# Mutating a minibinder against Paenibacillus thioredoxin

Our target was thioredoxin from Paenibacillus.

Target sequence: MKLPEWTEQELLRRPAVLSLDEHKEGPRYVLLVTPLCGTCQAARRMLEIVAVMDPGLRLGLADINLCRELAGAWRIESVPCLVETRGGRVLRKRYRMEGVPALREWISAGGSP

Starting binder: SDEPVEAVEKLRELFRDERPSMTREELREFLEAVRYLMRVFRRRSSSREALRRFERLFRRFEREIREALEA

Here is the predicted structure of the unmutated complex.
């Protein structure tokens, strides 16, 4: 299954009150990429494998060139960058993918209250 | 159910689409990720019949990736 592409507006949206459903669903994980970036394509492939293994995870992609406000607000230093986010805010960032097992471990370590 | 079989088919489609752009190192990483997925699904599966079907498809897919590495 292809990962959805998310827009800057969707990613930066800060609801006035987080819904109970958003708390139940956990954070979203967005991989920030650019076109024609080989390491970004490798990272995307790894994340697509994770999606196959754990289909309940909220995973997506975004082109950083279309997300200039977000890049500044989230202090994105380089791509690829995997961001754990909730309610328009950054919880954690990861620049080194290191492979599917490391990604799954990193994701499972998140979501602490 | 056939969740592991569907997973193999999705990964085969991904491999076919991405193979022309993958380096040898990326092919090795893909192969290791597929082997890792096999181990995860074996621990999750409650149906031995479905797991055997999955393992046959997985071995065929693993061979396809390995042959790409050796070409």
């Amino acid at each position: 299954m292809k990962l959805p592409e998310w827009t800057e507006q969707e990613l930066l949206r800060r609801p006035a009150v987080l819904s109970l459903d958003e708390h139940k669903e956990g954070p979203r994980y967005v991989l920030l990429v650019t076109p024609l970036c080989g390491t970004c394509q490798a990272a995307r492939r790894m994340l697509e494998i994770v999606a196959v293994m754990d289909p309940g995870l909220r995973l997506g992609l975004a082109d950083i060139n279309l997300c200039r406000e977000l890049a500044g607000a989230w202090r994105i230093e380089s791509v690829p960058c995997l961001v754990e986010t909730r309610g328009g805010r950054v919880l954690r960032k990861r620049y080194r993918m290191e492979g599917v097992p490391a990604l799954r471990e990193w994701i499972s370590a998140g979501g602490s209250p | 159910s056939d969740e592991p079989v569907e997973a193999v088919e999705k990964l085969r489609e991904l491999f076919r689409d991405e193979r022309p752009s993958m380096t040898r190192e990326e092919l090795r990483e893909f192969l290791e990720a597929v082997r890792y997925l096999m181990r995860v699904f074996r621990r999750r599966s409650s149906s031995r019949e479905a797991l055997r079907r999955f393992e046959r498809l997985f071995r065929r897919f693993e061979r396809e990736i390995r042959e790409a590495l050796e070409a």

Every structure and binding effect here was predicted, and none was measured.

## A33L

Against the baseline, our starting binder, A33L likely lost heavily on predicted binding. This helix 2 alanine had nestled against target I49 and V100. With leucine, no reliable complex emerged, perhaps for lack of room.

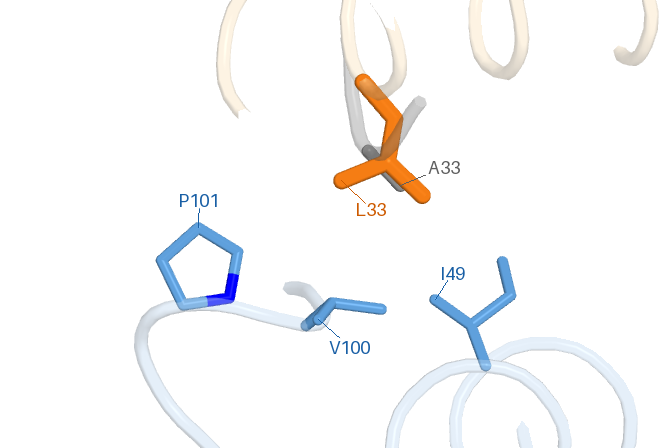
A33L beside target I49, V100 and P101, with the old side chain gray, the new one orange and target residues blue. Throughout, dashed lines are the polar contacts of just the one model drawn; the discussion ignores those that don't recur across predictions.

## L11W

In simulations, the L11W design was predicted to bind far less favorably than the baseline. From helix 1, leucine had made hydrophobic contact with target I49 and V52. The tryptophan design could not be placed reliably, suggesting that the ring was too bulky.

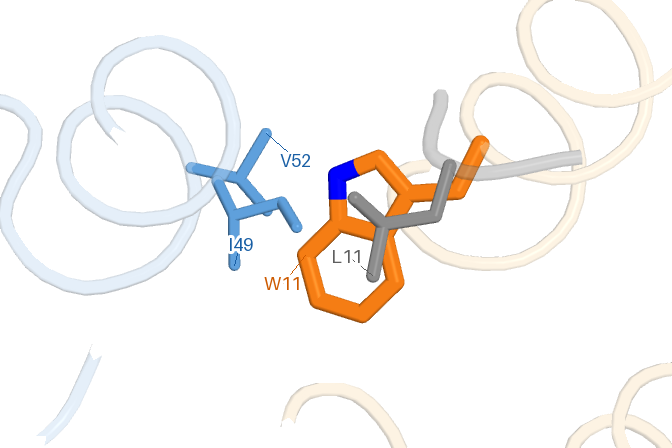
L11W, laid onto the earlier pose, with target I49 and V52.

## E18V and Y36F

After E18V and Y36F, the binder was expected to bind much more loosely. On helix 1, E18 had formed salt bridges with target R44 and R45. On helix 2, Y36 had touched target M53, V100 and P101 and hydrogen-bonded to R104. Neither new side chain could supply those polar interactions, but with the pose uncertain, we could not apportion blame.

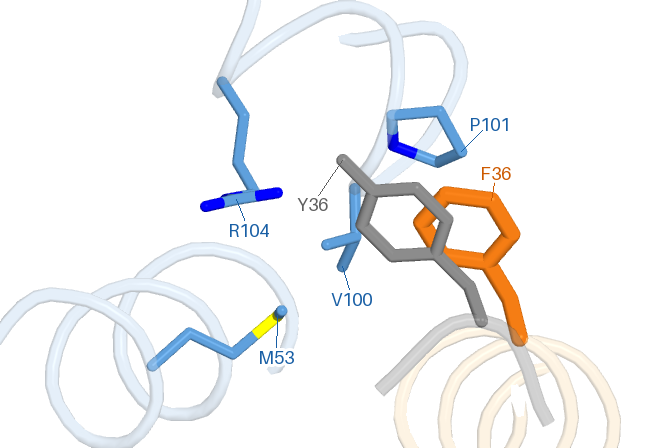
Y36F with target M53, V100, P101 and R104.

## M22Y and R44L

Against the baseline, M22Y with R44L likely lost badly on computed binding. The binder's loop residue M22 had leaned on target R45. Its own R44, on helix 2, had hydrogen-bonded to the target's M53 backbone and paired with D54, though near the like-charged R104. No dependable pose remained, and either mutation could have been responsible.

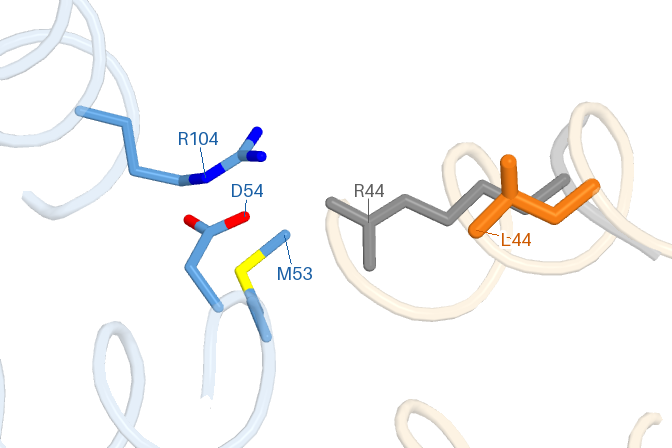
R44L, laid onto the earlier pose, with target M53, D54 and R104.

## E32Y

In simulations, the E32Y design was predicted to bind more favorably and became the baseline. This helix 2 glutamate had no lasting target contact. Tyrosine lay against target M53, V100 and P101 and hydrogen-bonded to R104, plausibly suiting a hydrophobic patch with a polar rim.

The pose shifted, too. Binder E29 reached target G99 and V100, while binder M22 let go of target R45, and binder A33 and Y36 left V100.

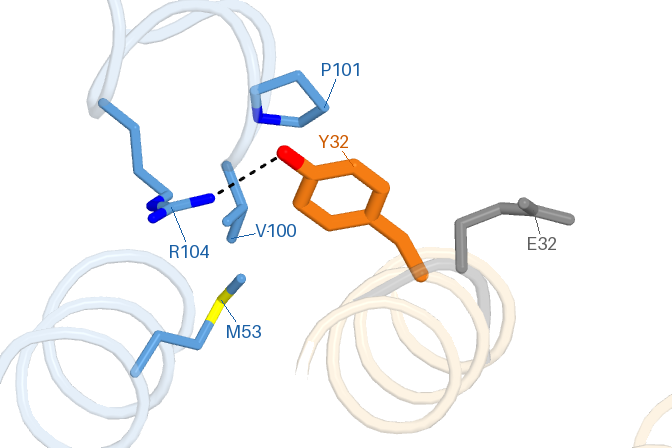
E32Y, with the old binder laid onto the new pose, beside target M53, V100, P101 and R104.

## E29D

After E29D, the binder was expected to bind tighter, and this became the baseline. Both helix 2 side chains touched target G99 and V100 and hydrogen-bonded to the V100 backbone, so the contacts did not explain the gain.

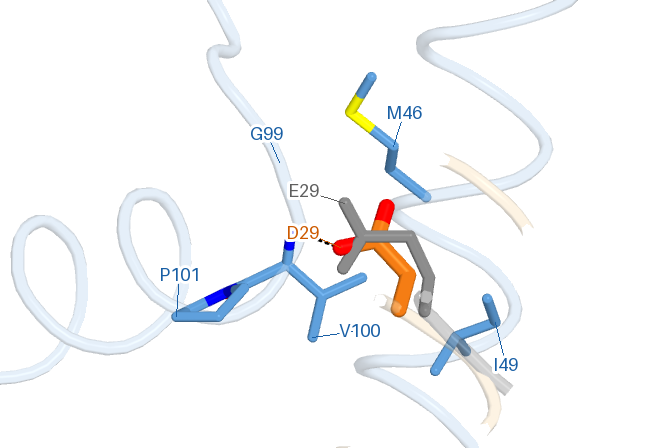
E29D with target M46, I49, G99, V100 and P101.

## L57T

Against the baseline, L57T likely tied on predicted binding and was not kept. Neither residue at this helix 3 position engaged the target consistently. Elsewhere, binder L14 gained contact with target I49, to no evident benefit.

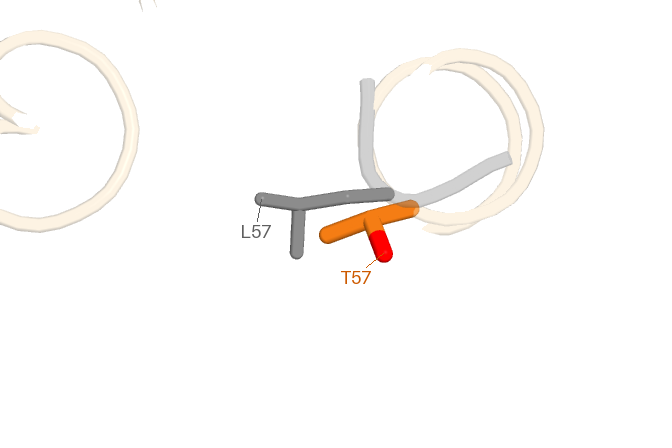
L57T, with no target residue close enough to draw.

## E26N

In the modelled complex, the E26N design was predicted to bind less favorably than the baseline. From helix 2, glutamate had rested against target R45 and formed a salt bridge with it. Neutral asparagine only grazed R45, and a new hydrogen bond from binder S21 to that arginine apparently could not compensate.

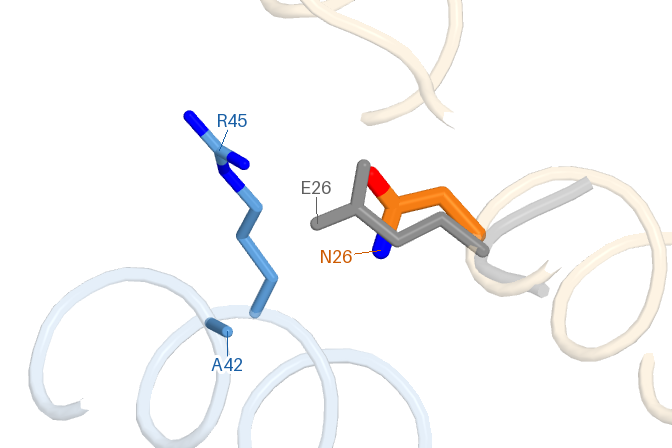
E26N with target A42 and R45.

## E26W

After E26W, the binder was expected to bind much more loosely. Tryptophan kept the contact with target R45 but gave up the salt bridge. Taken with asparagine, this suggested that negative charge mattered here more than contact alone.

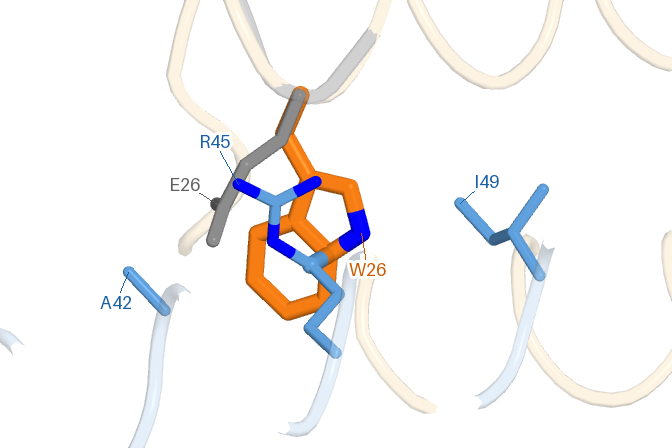
E26W with target A42, R45 and I49.

## L14H

Against the baseline, L14H likely tied on computed binding and was set aside. On helix 1, leucine had touched target E48, whereas histidine touched target M1. Binder K10, L11 and E18 lost packing against target V52, I49 and R45, respectively, which left the tie unexplained.

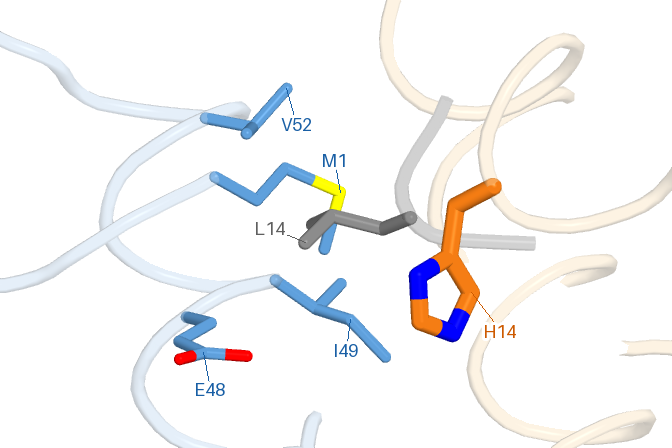
L14H with target M1, E48, I49 and V52.

## A33L in the shifted pose

In simulations, adding A33L to the current baseline made predicted binding far less favorable. Alanine now sat against target M53, yet leucine again left the complex unresolved. Space seemed tight in both poses.

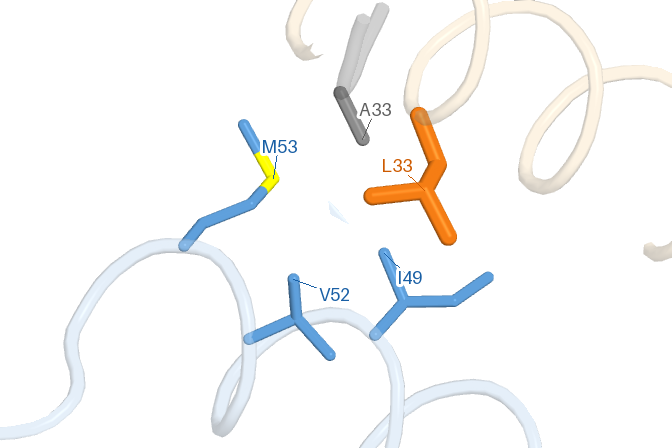
A33L with target I49, V52 and M53.

## D29S

After D29S, the binder was expected to bind as before, so aspartate stayed. Serine lost target G99 but kept the V100 contact and backbone hydrogen bond. Binder S21 and M22 also reached target R45, and binder E25 reached target E98. Charge at position 29 thus seemed dispensable.

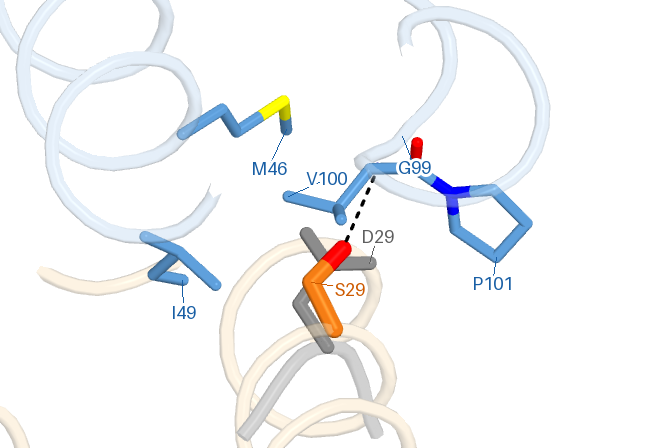
D29S with target M46, I49, G99, V100 and P101.

## A33Y and Y36L

Against the baseline, A33Y with Y36L likely lost on predicted binding by a wide margin. Y33 reached beyond target M53 to I49, V100 and R104, but L36 only brushed M53 and lacked tyrosine's hydrogen bond to R104. Despite gains elsewhere, binder D29 lost its bond to target V100, and binder Y32 left M53. Crowding at 33, the missing ring at 36, or both could have been to blame.

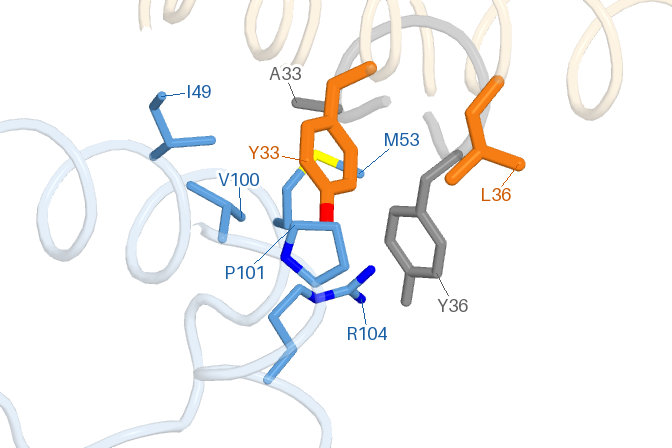
A33Y and Y36L with target I49, M53, V100, P101 and R104.

## A7N and E26D

In simulations, the design with A7N and E26D was predicted to bind about as favorably as the baseline and was not adopted. On helix 1, asparagine only skimmed target V52, as alanine had. Aspartate lost glutamate's packing against target R45 but kept the salt bridge, consistent with charge being what counted at 26.

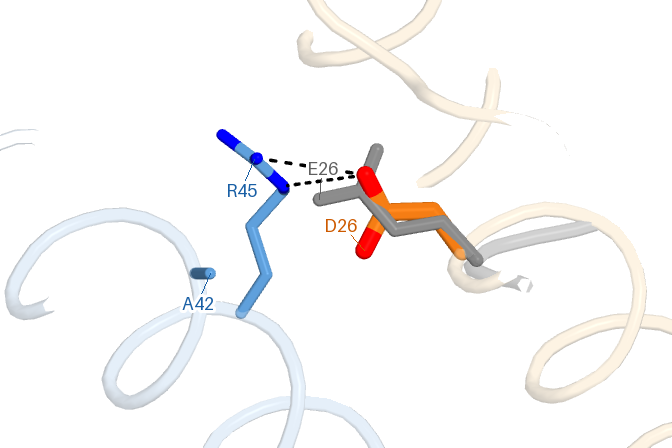
E26D with target A42 and R45.

## D29L

After D29L, the binder was expected to bind far more loosely. No credible pose was found. Unlike glutamate, aspartate and serine, leucine had no side-chain oxygen to offer the target's V100 backbone, a plausible reason for the loss.

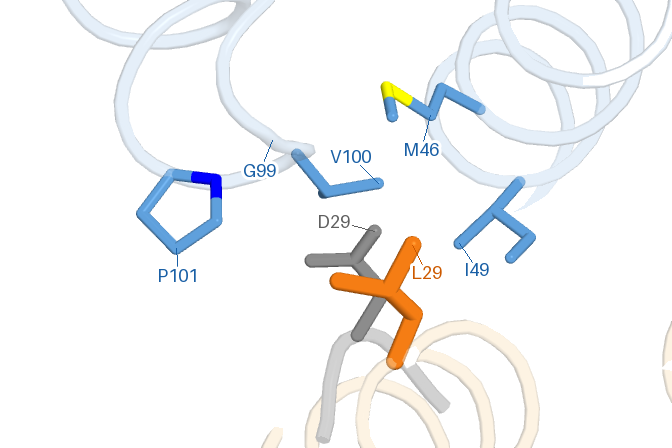
D29L with target M46, I49, G99, V100 and P101.

## A7Q and E18Y

Against the baseline, A7Q with E18Y likely won on computed binding, and both were carried forward. Where alanine had hardly reached target V52, the longer glutamine hydrogen-bonded to the V52 and M53 backbone. Y18 stayed against target R45, trading glutamate's salt bridge for hydrogen bonds to the R45 backbone and target E48. Binder L14 also gained target I49, and binder S21 bonded to R45. We could not credit either mutation alone.

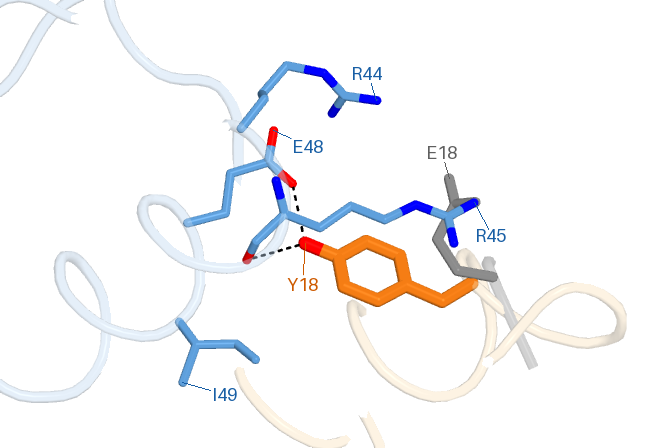
E18Y with target R44, R45, E48 and I49.

## D29N and Y32M

In the modelled complex, the design with D29N and Y32M was predicted to bind less favorably than the new baseline. Asparagine still touched target V100 but lost G99 and the backbone hydrogen bond. Methionine covered target M53, V100 and P101 as tyrosine had, without bonding to R104. Either missing bond might have mattered.

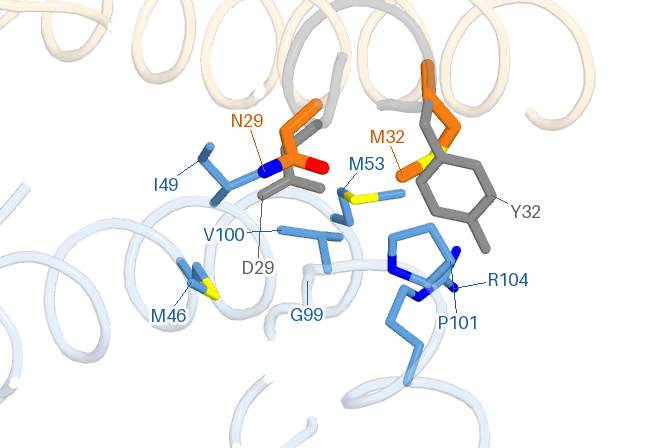
D29N and Y32M with target M46, I49, M53, G99, V100, P101 and R104.

## What this target wanted

The best design carried A7Q, E18Y, E29D and E32Y. It had a confidently modelled interface and was predicted to bind far better than the start.

Final binder: SDEPVEQVEKLRELFRDYRPSMTREELRDFLYAVRYLMRVFRRRSSSREALRRFERLFRRFEREIREALEA

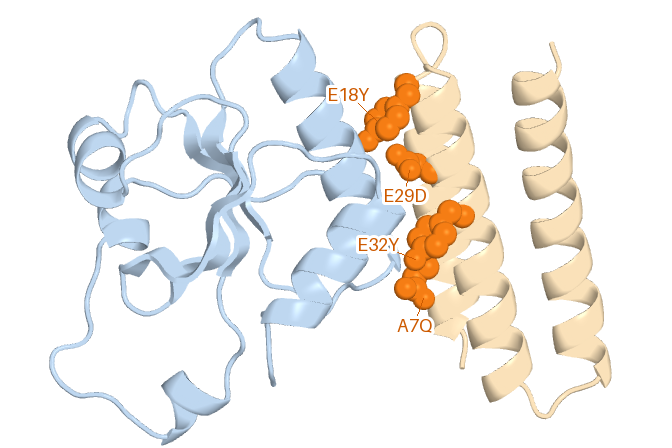
The final complex, with the target pale blue, the binder pale orange and side chains that differ from the start as orange spheres.

The predictions favored a hydrophobic center edged with hydrogen bonds. Binder L11, F30 and the more tolerant L14 covered target I49, with L11 also meeting V52, while a small alanine at 33 fitted against M53. Tyrosines at 32 and 36 each touched target M53 and bonded to R104, though only Y32 was tested alone.

Around that center, they favored an acid at 26 for target R45, and a short hydrogen-bonding residue, aspartate or serine, at 29 for the V100 backbone. Q7 and Y18 were favored as a pair, reaching the target's helical backbone and E48.

They argued against tryptophan at 11, extra bulk at 33, losing the charge at 26 and leucine at 29. Replacing either helix 2 tyrosine also looked risky, although that evidence came only from paired mutations.